# Reading a nanobody interface on the molybdopterin synthase sulfur carrier subunit

A phenylalanine lies on a strand near the C terminus of the molybdopterin synthase sulfur carrier subunit, the target of this design. The site around it is largely nonpolar, with a few charged and polar residues, and extends to a tail ending in two glycines.

Target sequence: MMKVLFFASYREQLNCNELMLSADEQPATLSELRKQLSEKGDDWREVMEDGRTLVAVNQAMTRRDAELKDGDEVAFFPPVTGG

Starting nanobody (VHH) sequence: QVQLVESGGGLVQAGGSLRLSCAASGRTSSLKITAWFRQAPGKEREFVAAVVDGDYPLYADSVKGRFTISRDNAKNTVFLQMNSLKPEDTAVYYCAAPTSDVDFLDSDAYAYWGQGTQVTVSS

Co-folded model of the target and the binder:
């Protein structure tokens, strides 16, 4: 399973704290994950297409695309001017 | 409002360890984020680590695997365990908290700051 977490105002905006992705649903990269999630609706697309969205992979803040594997944890956080 | 007090800084040899504490008082029940920043002479403050939404830890890539952030909710205290210290870790370490749920990586988002505690790592 891959765990995807949403924090702060994203929880309310997306009405979602957490997603669990089974092995056959798992994207291979962070870029693919963002694309997959953006297809869930307008609010999701707004968050995932925002280049300022902050991302952590396995609790380390990440500014670049990254490979993802089963058991990984990805967290999304709103940018500075959120509120 | 919230008051933050850091402690635990000092002088240590490279490869050594220190444990910093950030004690919070005042209206602490509304705190969702507590972070550590550091500032070396002549440099901008930089993010080190945070606990968000209670207990979720986050780290700057440069300290991941060496530093551990944790929280003791009963004492309103956040700890930063710093292992395998390097001369590059020398800085004043600040504890900070924001007024709302905002971007915790940007020091401009934080309203409450402690006084700072000096960490010096000698080679």
């Amino acid at each position: 399973m891959m765990k995807v977490l949403f924090f702060a105002s994203y929880r309310e905006q997306l009405n979602c704290n957490e997603l669990m992705l089974s092995a056959d649903e798992q994207p291979a990269t962070l870029s693919e994950l963002r694309k997959q999630l953006s297809e869930k609706g307008d609010d999701w697309r707004e968050v995932m297409e925002d280049g300022r969205t902050l991302v952590a992979v396995n609790q380390a803040m990440t500014r670049r695309d990254a490979e993802l594997k089963d058991g990984d944890e990805v967290a999304f956080f709103p940018p500075v001017t959120g509120g | 409002q919230v008051q933050l007090v850091e402690s635990g800084g000092g002088l240590v040899q490279a490869g050594g360890s220190l444990r910093l504490s950030c004690a919070a008082s005042g209206r602490t029940s509304s705190l969702k984020i507590t972070a550590w920043f550091r500032q070396a002479p002549g440099k901008e403050r930089e993010f080190v680590a945070a606990v968000v939404d209670g207990d979720y830890p986050l780290y700057a890539d440069s300290v991941k695997g060496r530093f551990t952030i944790s929280r003791d909710n009963a004492k309103n205290t956040v700890f930063l365990q710093m292992n395998s210290l390097k001369p590059e870790d020398t800085a004043v370490y600040y504890c900070a908290a924001p007024t709302s749920d905002v971007d915790f990586l940007d020091s401009d988002a934080y309203a409450y700051w402690g006084q700072g505690t000096q960490v010096t790592v000698s080679s």

Every structure and binding effect described here was a computational prediction rather than a measurement. Residues are numbered sequentially along each chain, without an antibody numbering scheme.

At the start, the binder's CDR2 lay against target F7, Q59 and M61, with a salt bridge from binder D53 to target R11, while CDR3 reached target L54, F77 and V80. A script chose the substitutions and made each variant from the best design so far. Substitutions were carried forward only where stated.

## Y56→V and D101→R

Binder Y56, in CDR2, rested against target L5, F7, Q59, E73 and A75 and hydrogen-bonded to E73. Binder D101, in CDR3, grazed target A8. For this variant, predicted affinity declined sharply. No reliable bound structure emerged. Valine lacks tyrosine's reach and hydroxyl, a plausible cause, but the charge reversal could also have contributed.

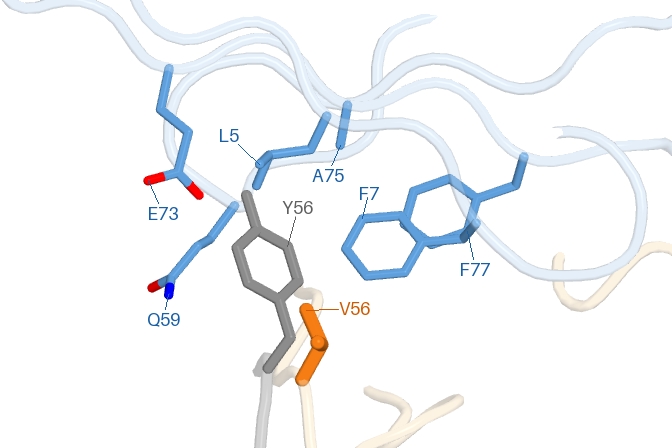
Y56→V beside target L5, F7 and E73, with the old side chain gray, the new one orange and target residues blue. Throughout, dashed lines are the polar contacts of just the one model drawn; only those that persist from model to model count as bonds in the text.

## Y56→V and D103→Y

The same tyrosine substitution came with a change at CDR3 residue D103, which lay against target V80. This variant was predicted to be a far worse binder than the best design so far. It could not be placed reliably either. Losing Y56 was the shared feature, making it the leading suspect.

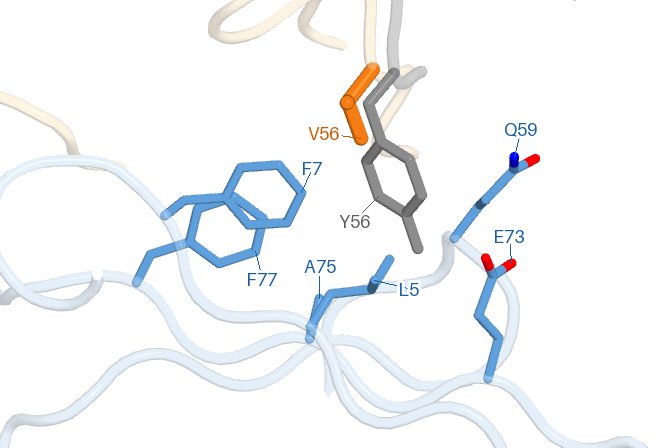
Y56→V among target L5, F7, Q59 and E73.

## L58→V

Binder L58, in CDR2, touched target M61 and F77. Given this substitution, modelled binding rose, and V58 was carried forward.

Valine kept both contacts while its neighbours shifted. Binder V52 moved from target F7 to F77, binder F104 gained target L54, and binder L105 traded target L54 for R63. The shorter nonpolar side chain may have let both loops settle more comfortably.

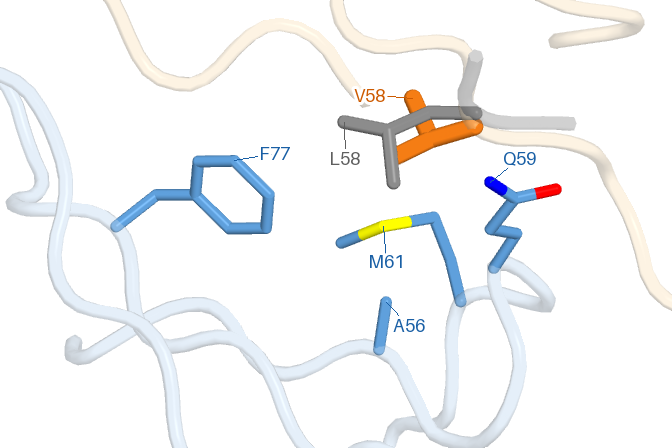
L58→V near target A56, M61 and F77.

## Y56→W and L105→T

Binder Y56 now reached target F77 as well as its earlier partners, and L105, in CDR3, touched target M61 and R63. Computed affinity declined steeply for this pair.

Tryptophan kept most of the ring's contacts but lost target E73 and its hydrogen bond. Threonine retained only target M61, and binder V58 lost target F77. An aromatic ring alone may be insufficient at position 56, though the threonine could share the blame.

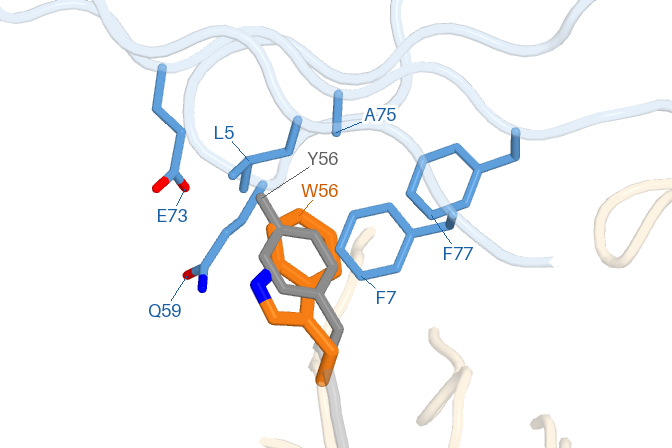
Y56→W beside target F7, E73 and F77.

## P57→L and Y59→H

Both CDR2 residues touched target Q59, and binder Y59 made backbone-to-backbone hydrogen bonds with target Q59 and M61. The variant was a worse predicted binder than the best design so far.

Histidine kept those bonds and added one to the backbone of target Q59, which leucine only brushed. Binder Y56 and K64 lost their packing against that glutamine, and V58 lost target F77. These losses may have outweighed new contacts from binder D103 and L105 to target V80 and L54, respectively.

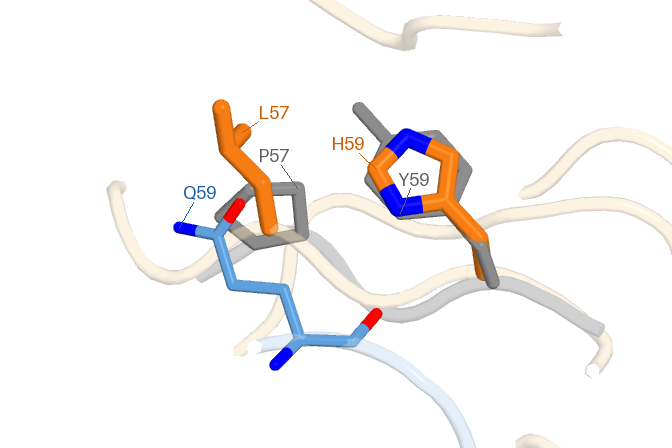
P57→L and Y59→H around target Q59.

## L105→Q

Binder L105 lay against target M61 and R63. With glutamine there, predicted binding dropped. The new side chain kept only M61, as threonine had. A polar amide was probably a poorer partner than leucine for methionine and the hydrocarbon stem of arginine.

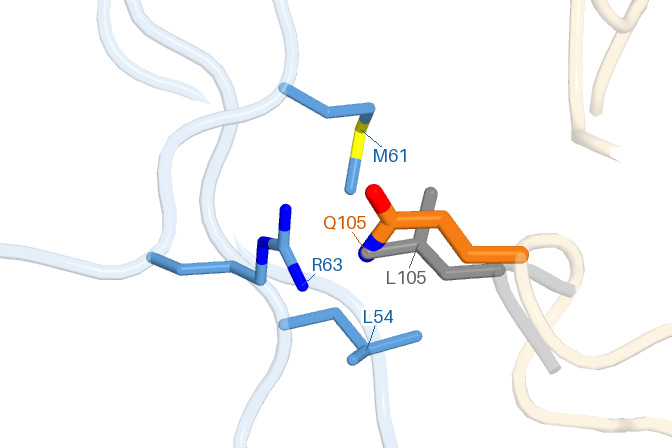
L105→Q near target L54, M61 and R63.

## V58→Y and Y59→N

Binder V58 sat on target M61 and F77, next to the backbone bonds made by binder Y59. For this variant, modelled affinity declined greatly. The complex was too uncertain for contacts to be read. Since valine had been preferred to leucine, tyrosine may have crowded position 58, although its effect was not separated from asparagine's.

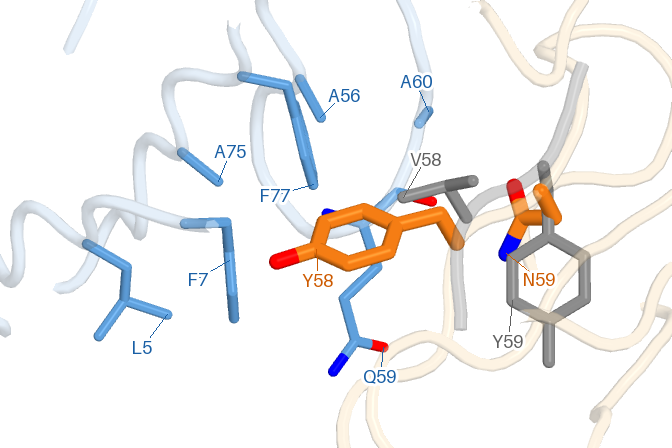
V58→Y and Y59→N near target F7, Q59, A60 and F77.

## V102→I

Binder V102, in CDR3, rested on target V80. The variant was predicted to bind about as well as the best design so far and was not kept. Isoleucine only skimmed target V80 and T81, while binder D101 gained contact with V80. The extra carbon seemed to redistribute contact without adding much.

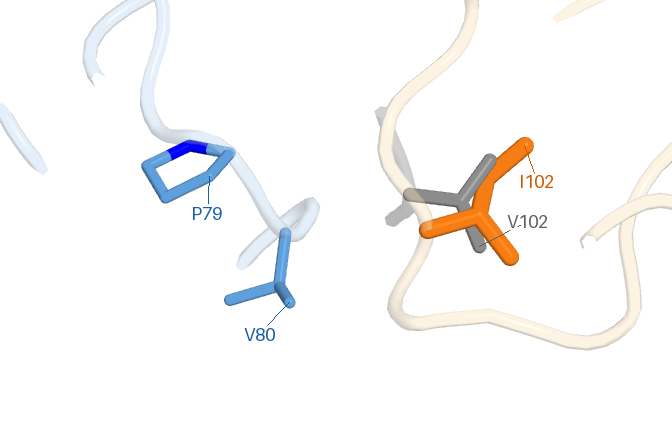
V102→I beside target P79 and V80.

## Y56→M and S100→R

Binder Y56 covered the patch around target F7 and bonded to E73, whereas S100, in CDR3, grazed target V80. Given these substitutions, computed binding dropped sharply. No dependable bound arrangement was found. Methionine is nonpolar but supplies neither a flat ring nor a hydroxyl, which may explain the loss; the bulky arginine was another possible cause.

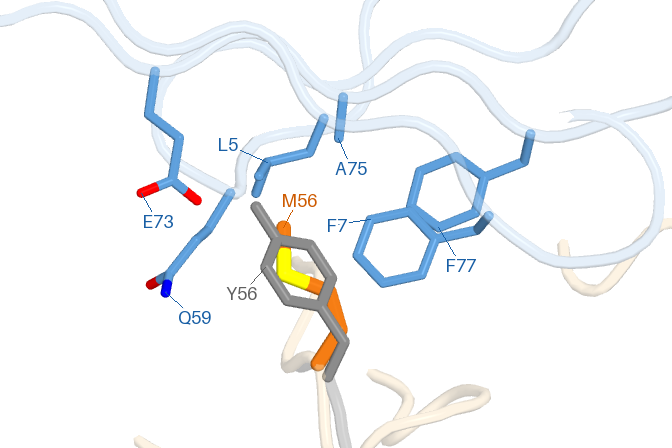
Y56→M among target L5, F7, E73 and A75.

## Y59→I

Binder Y59 leaned on target Q59 and paired with the backbone of target Q59 and M61. For the Y59→I variant, predicted affinity held roughly steady, and tyrosine stayed.

Isoleucine preserved the backbone bonds, although it and binder K64 no longer packed against target Q59, and binder L105 lost target R63. This suggested that the main chain mattered more here than the ring.

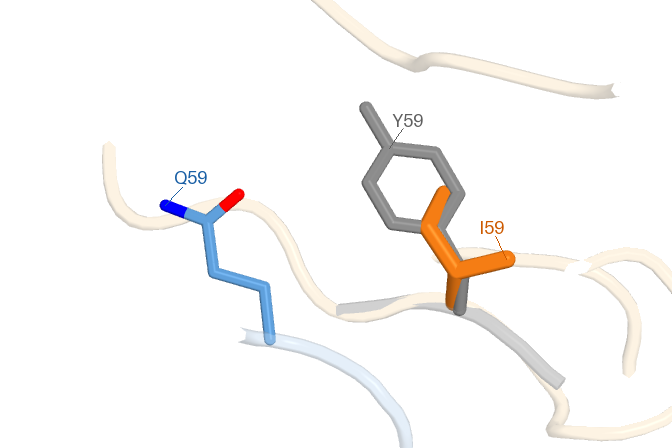
Y59→I next to target Q59.

## V102→I and F104→V

In CDR3, V102 touched target V80, and F104 spanned target L54, M61 and F77. This variant was a far worse modelled binder than the best design so far.

Isoleucine just reached target V80, and valine kept only a glancing contact with target L54. Because V102→I alone had changed little, the likely cause was removing the large ring from that hydrophobic patch.

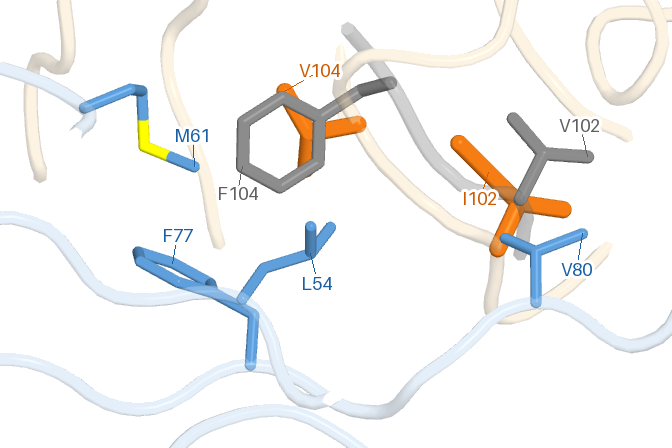
F104→V and V102→I with target L54, M61, F77 and V80.

## P98→A and D103→N

In CDR3, P98 had no persistent target contact, and D103 now lay against target L54. With this pair, predicted binding rose, and both substitutions were carried forward.

Alanine also made no lasting contact. Asparagine kept target L54 and gained a backbone-to-backbone hydrogen bond with target V80, while binder L105 lost target R63. Removing a charge or a proline's constraint may have let the loop align with the target's tail, but neither substitution was tested alone.

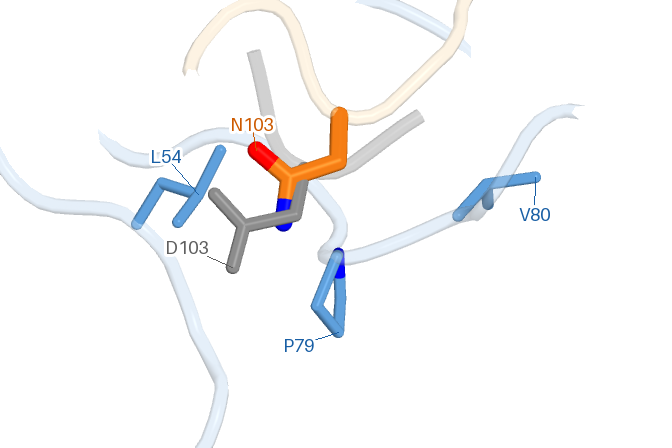
D103→N near target L54, P79 and V80.

## Y56→N and D101→R

Binder Y56 still held its nonpolar patch and its bond to target E73, and binder D101 now rested on target A8. For this variant, computed affinity declined steeply. There was no trustworthy complex to inspect. A short, polar asparagine would probably cover the patch poorly, though arginine again confounded the comparison.

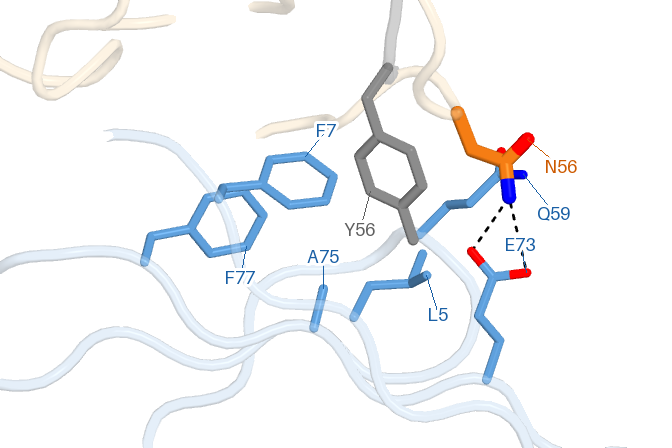
Y56→N beside target L5, F7 and E73.

## V52→F

Binder V52, in CDR2, touched target F77. The variant was predicted to be a much worse binder than the best design so far.

Phenylalanine still touched F77, but neighbouring binder D53 lost both its contact with target F7 and its salt bridge to target R11. The larger side chain probably displaced this stretch of the loop, so the cost appeared one residue away.

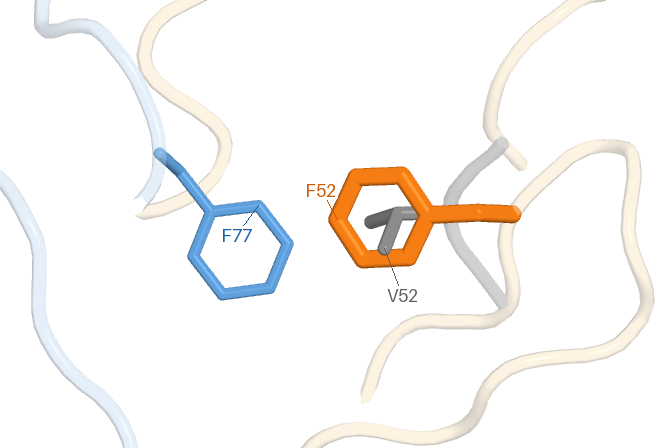
V52→F against target F77.

## Y56→Q and Y59→G

Binder Y56 bonded to target E73 through its side chain, and binder Y59 to target Q59 and M61 through its backbone. Given these substitutions, modelled binding dropped a long way. The binder's placement became uncertain. Glutamine probably could not replace the ring's packing, and flexible glycine may have loosened the backbone pairing that isoleucine had preserved.

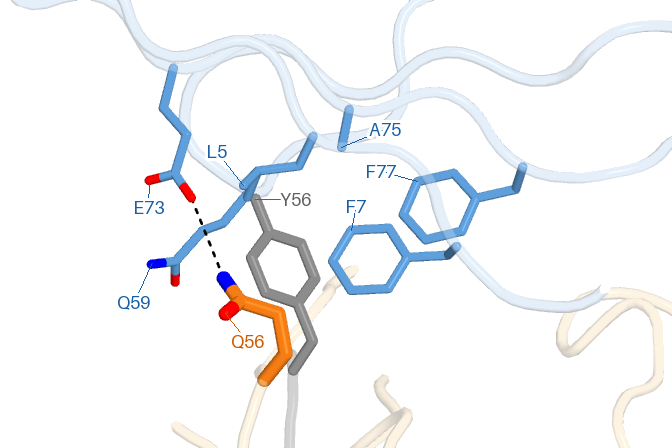
Y56→Q among target F7, Q59, E73 and F77.

## V102→I and A109→L

In CDR3, V102 now brushed target V80, T81 and G82, and A109 just reached G82. For this variant, predicted affinity improved, and both substitutions were carried forward.

Leucine settled against target T81 and G82, while isoleucine only grazed target V80. Glycine leaves the backbone accessible, which may suit a longer nonpolar partner. Leucine was the likelier contributor, since V102→I alone had been about neutral, though in an earlier design.

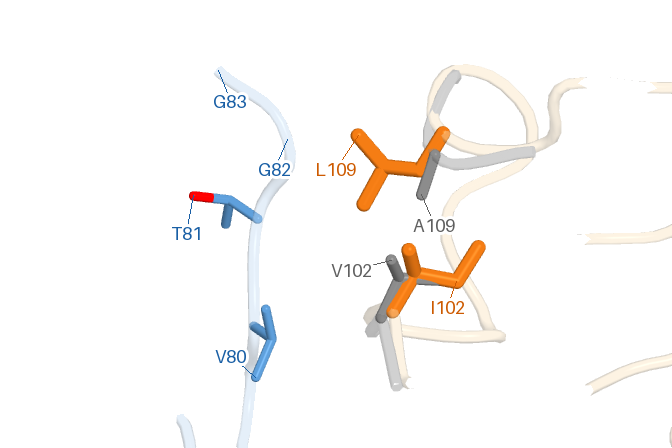
A109→L and V102→I along target V80, T81, G82 and G83.

## D55→N

Binder D55, in CDR2, made no lasting contact with the target. The variant was about as good a predicted binder as the best design so far, and aspartate stayed. Asparagine found no regular partner either, suggesting that this charge mattered little to the interface.

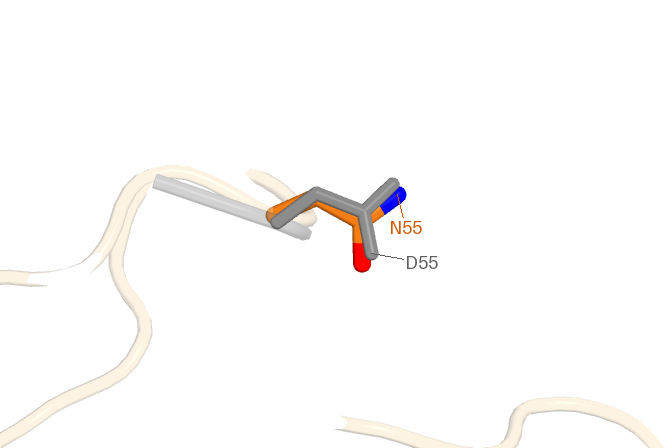
D55→N, with no target residue close enough to be drawn.

## V58→P and N103→I

Binder V58 touched target M61 and F77, while binder N103 touched target L54 and bonded to the backbone of target V80. With this pair, computed binding dropped sharply. No bound structure could be assigned with confidence. Proline may have distorted CDR2 beside its backbone pairing, or branched isoleucine may have disturbed CDR3.

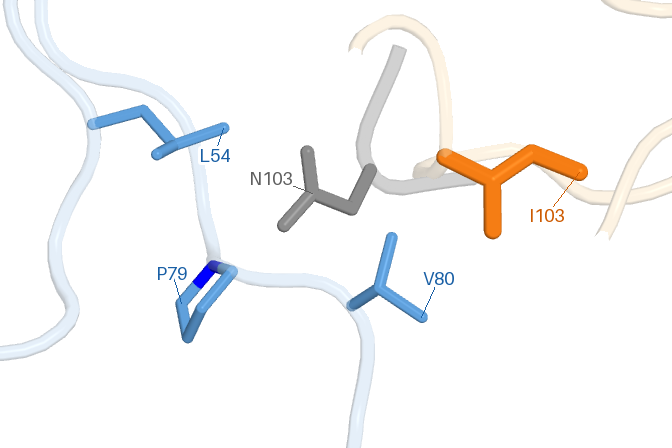
N103→I near target L54, P79 and V80.

## T34→I

Binder T34, in CDR1, had no consistent target contact. For the T34→I variant, predicted affinity held about steady, and threonine stayed. Isoleucine also remained out of regular contact, which probably explains the indifference.

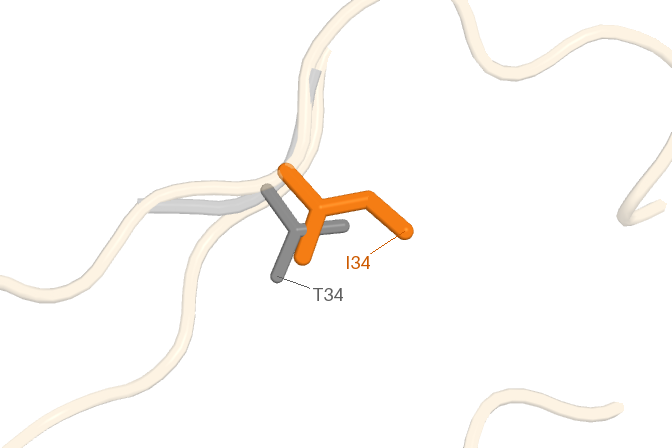
T34→I, with no target residue near enough to show.

## The resulting design and what the target favors

The best design overall carried L58→V, P98→A, V102→I, D103→N and A109→L. It was predicted to bind far better than the start, and its interface was modelled with confidence.

Final sequence: QVQLVESGGGLVQAGGSLRLSCAASGRTSSLKITAWFRQAPGKEREFVAAVVDGDYPVYADSVKGRFTISRDNAKNTVFLQMNSLKPEDTAVYYCAAATSDINFLDSDLYAYWGQGTQVTVSS

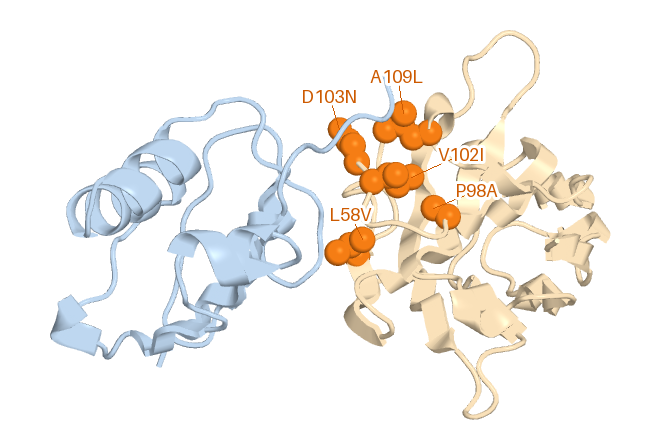
The whole final complex, with the target pale blue, the binder pale orange and side chains that differ from the start as orange spheres.

In CDR2, the predictions favored tyrosine at binder position 56, with its ring over target L5, F7, A75 and F77 and a hydrogen bond to target E73. Every variant replacing it fared far worse, although each carried a second substitution. Compact valines suited binder positions 52 and 58 beside target F77, with binder D53 free to pair with target R11. Binder position 59 appeared mainly to need its backbone bonds to target Q59 and M61.

In CDR3, the predictions favored a large hydrophobic ring at 104 over target L54, M61 and F77, and leucine at 105 against target M61. Along the target's tail, they favored the N103 backbone bond, obtained together with A98, and the reach of L109, obtained together with I102. They argued against replacing Y56, adding bulk at 52, shrinking 104 or making 105 polar and, less certainly, against tyrosine or proline at 58.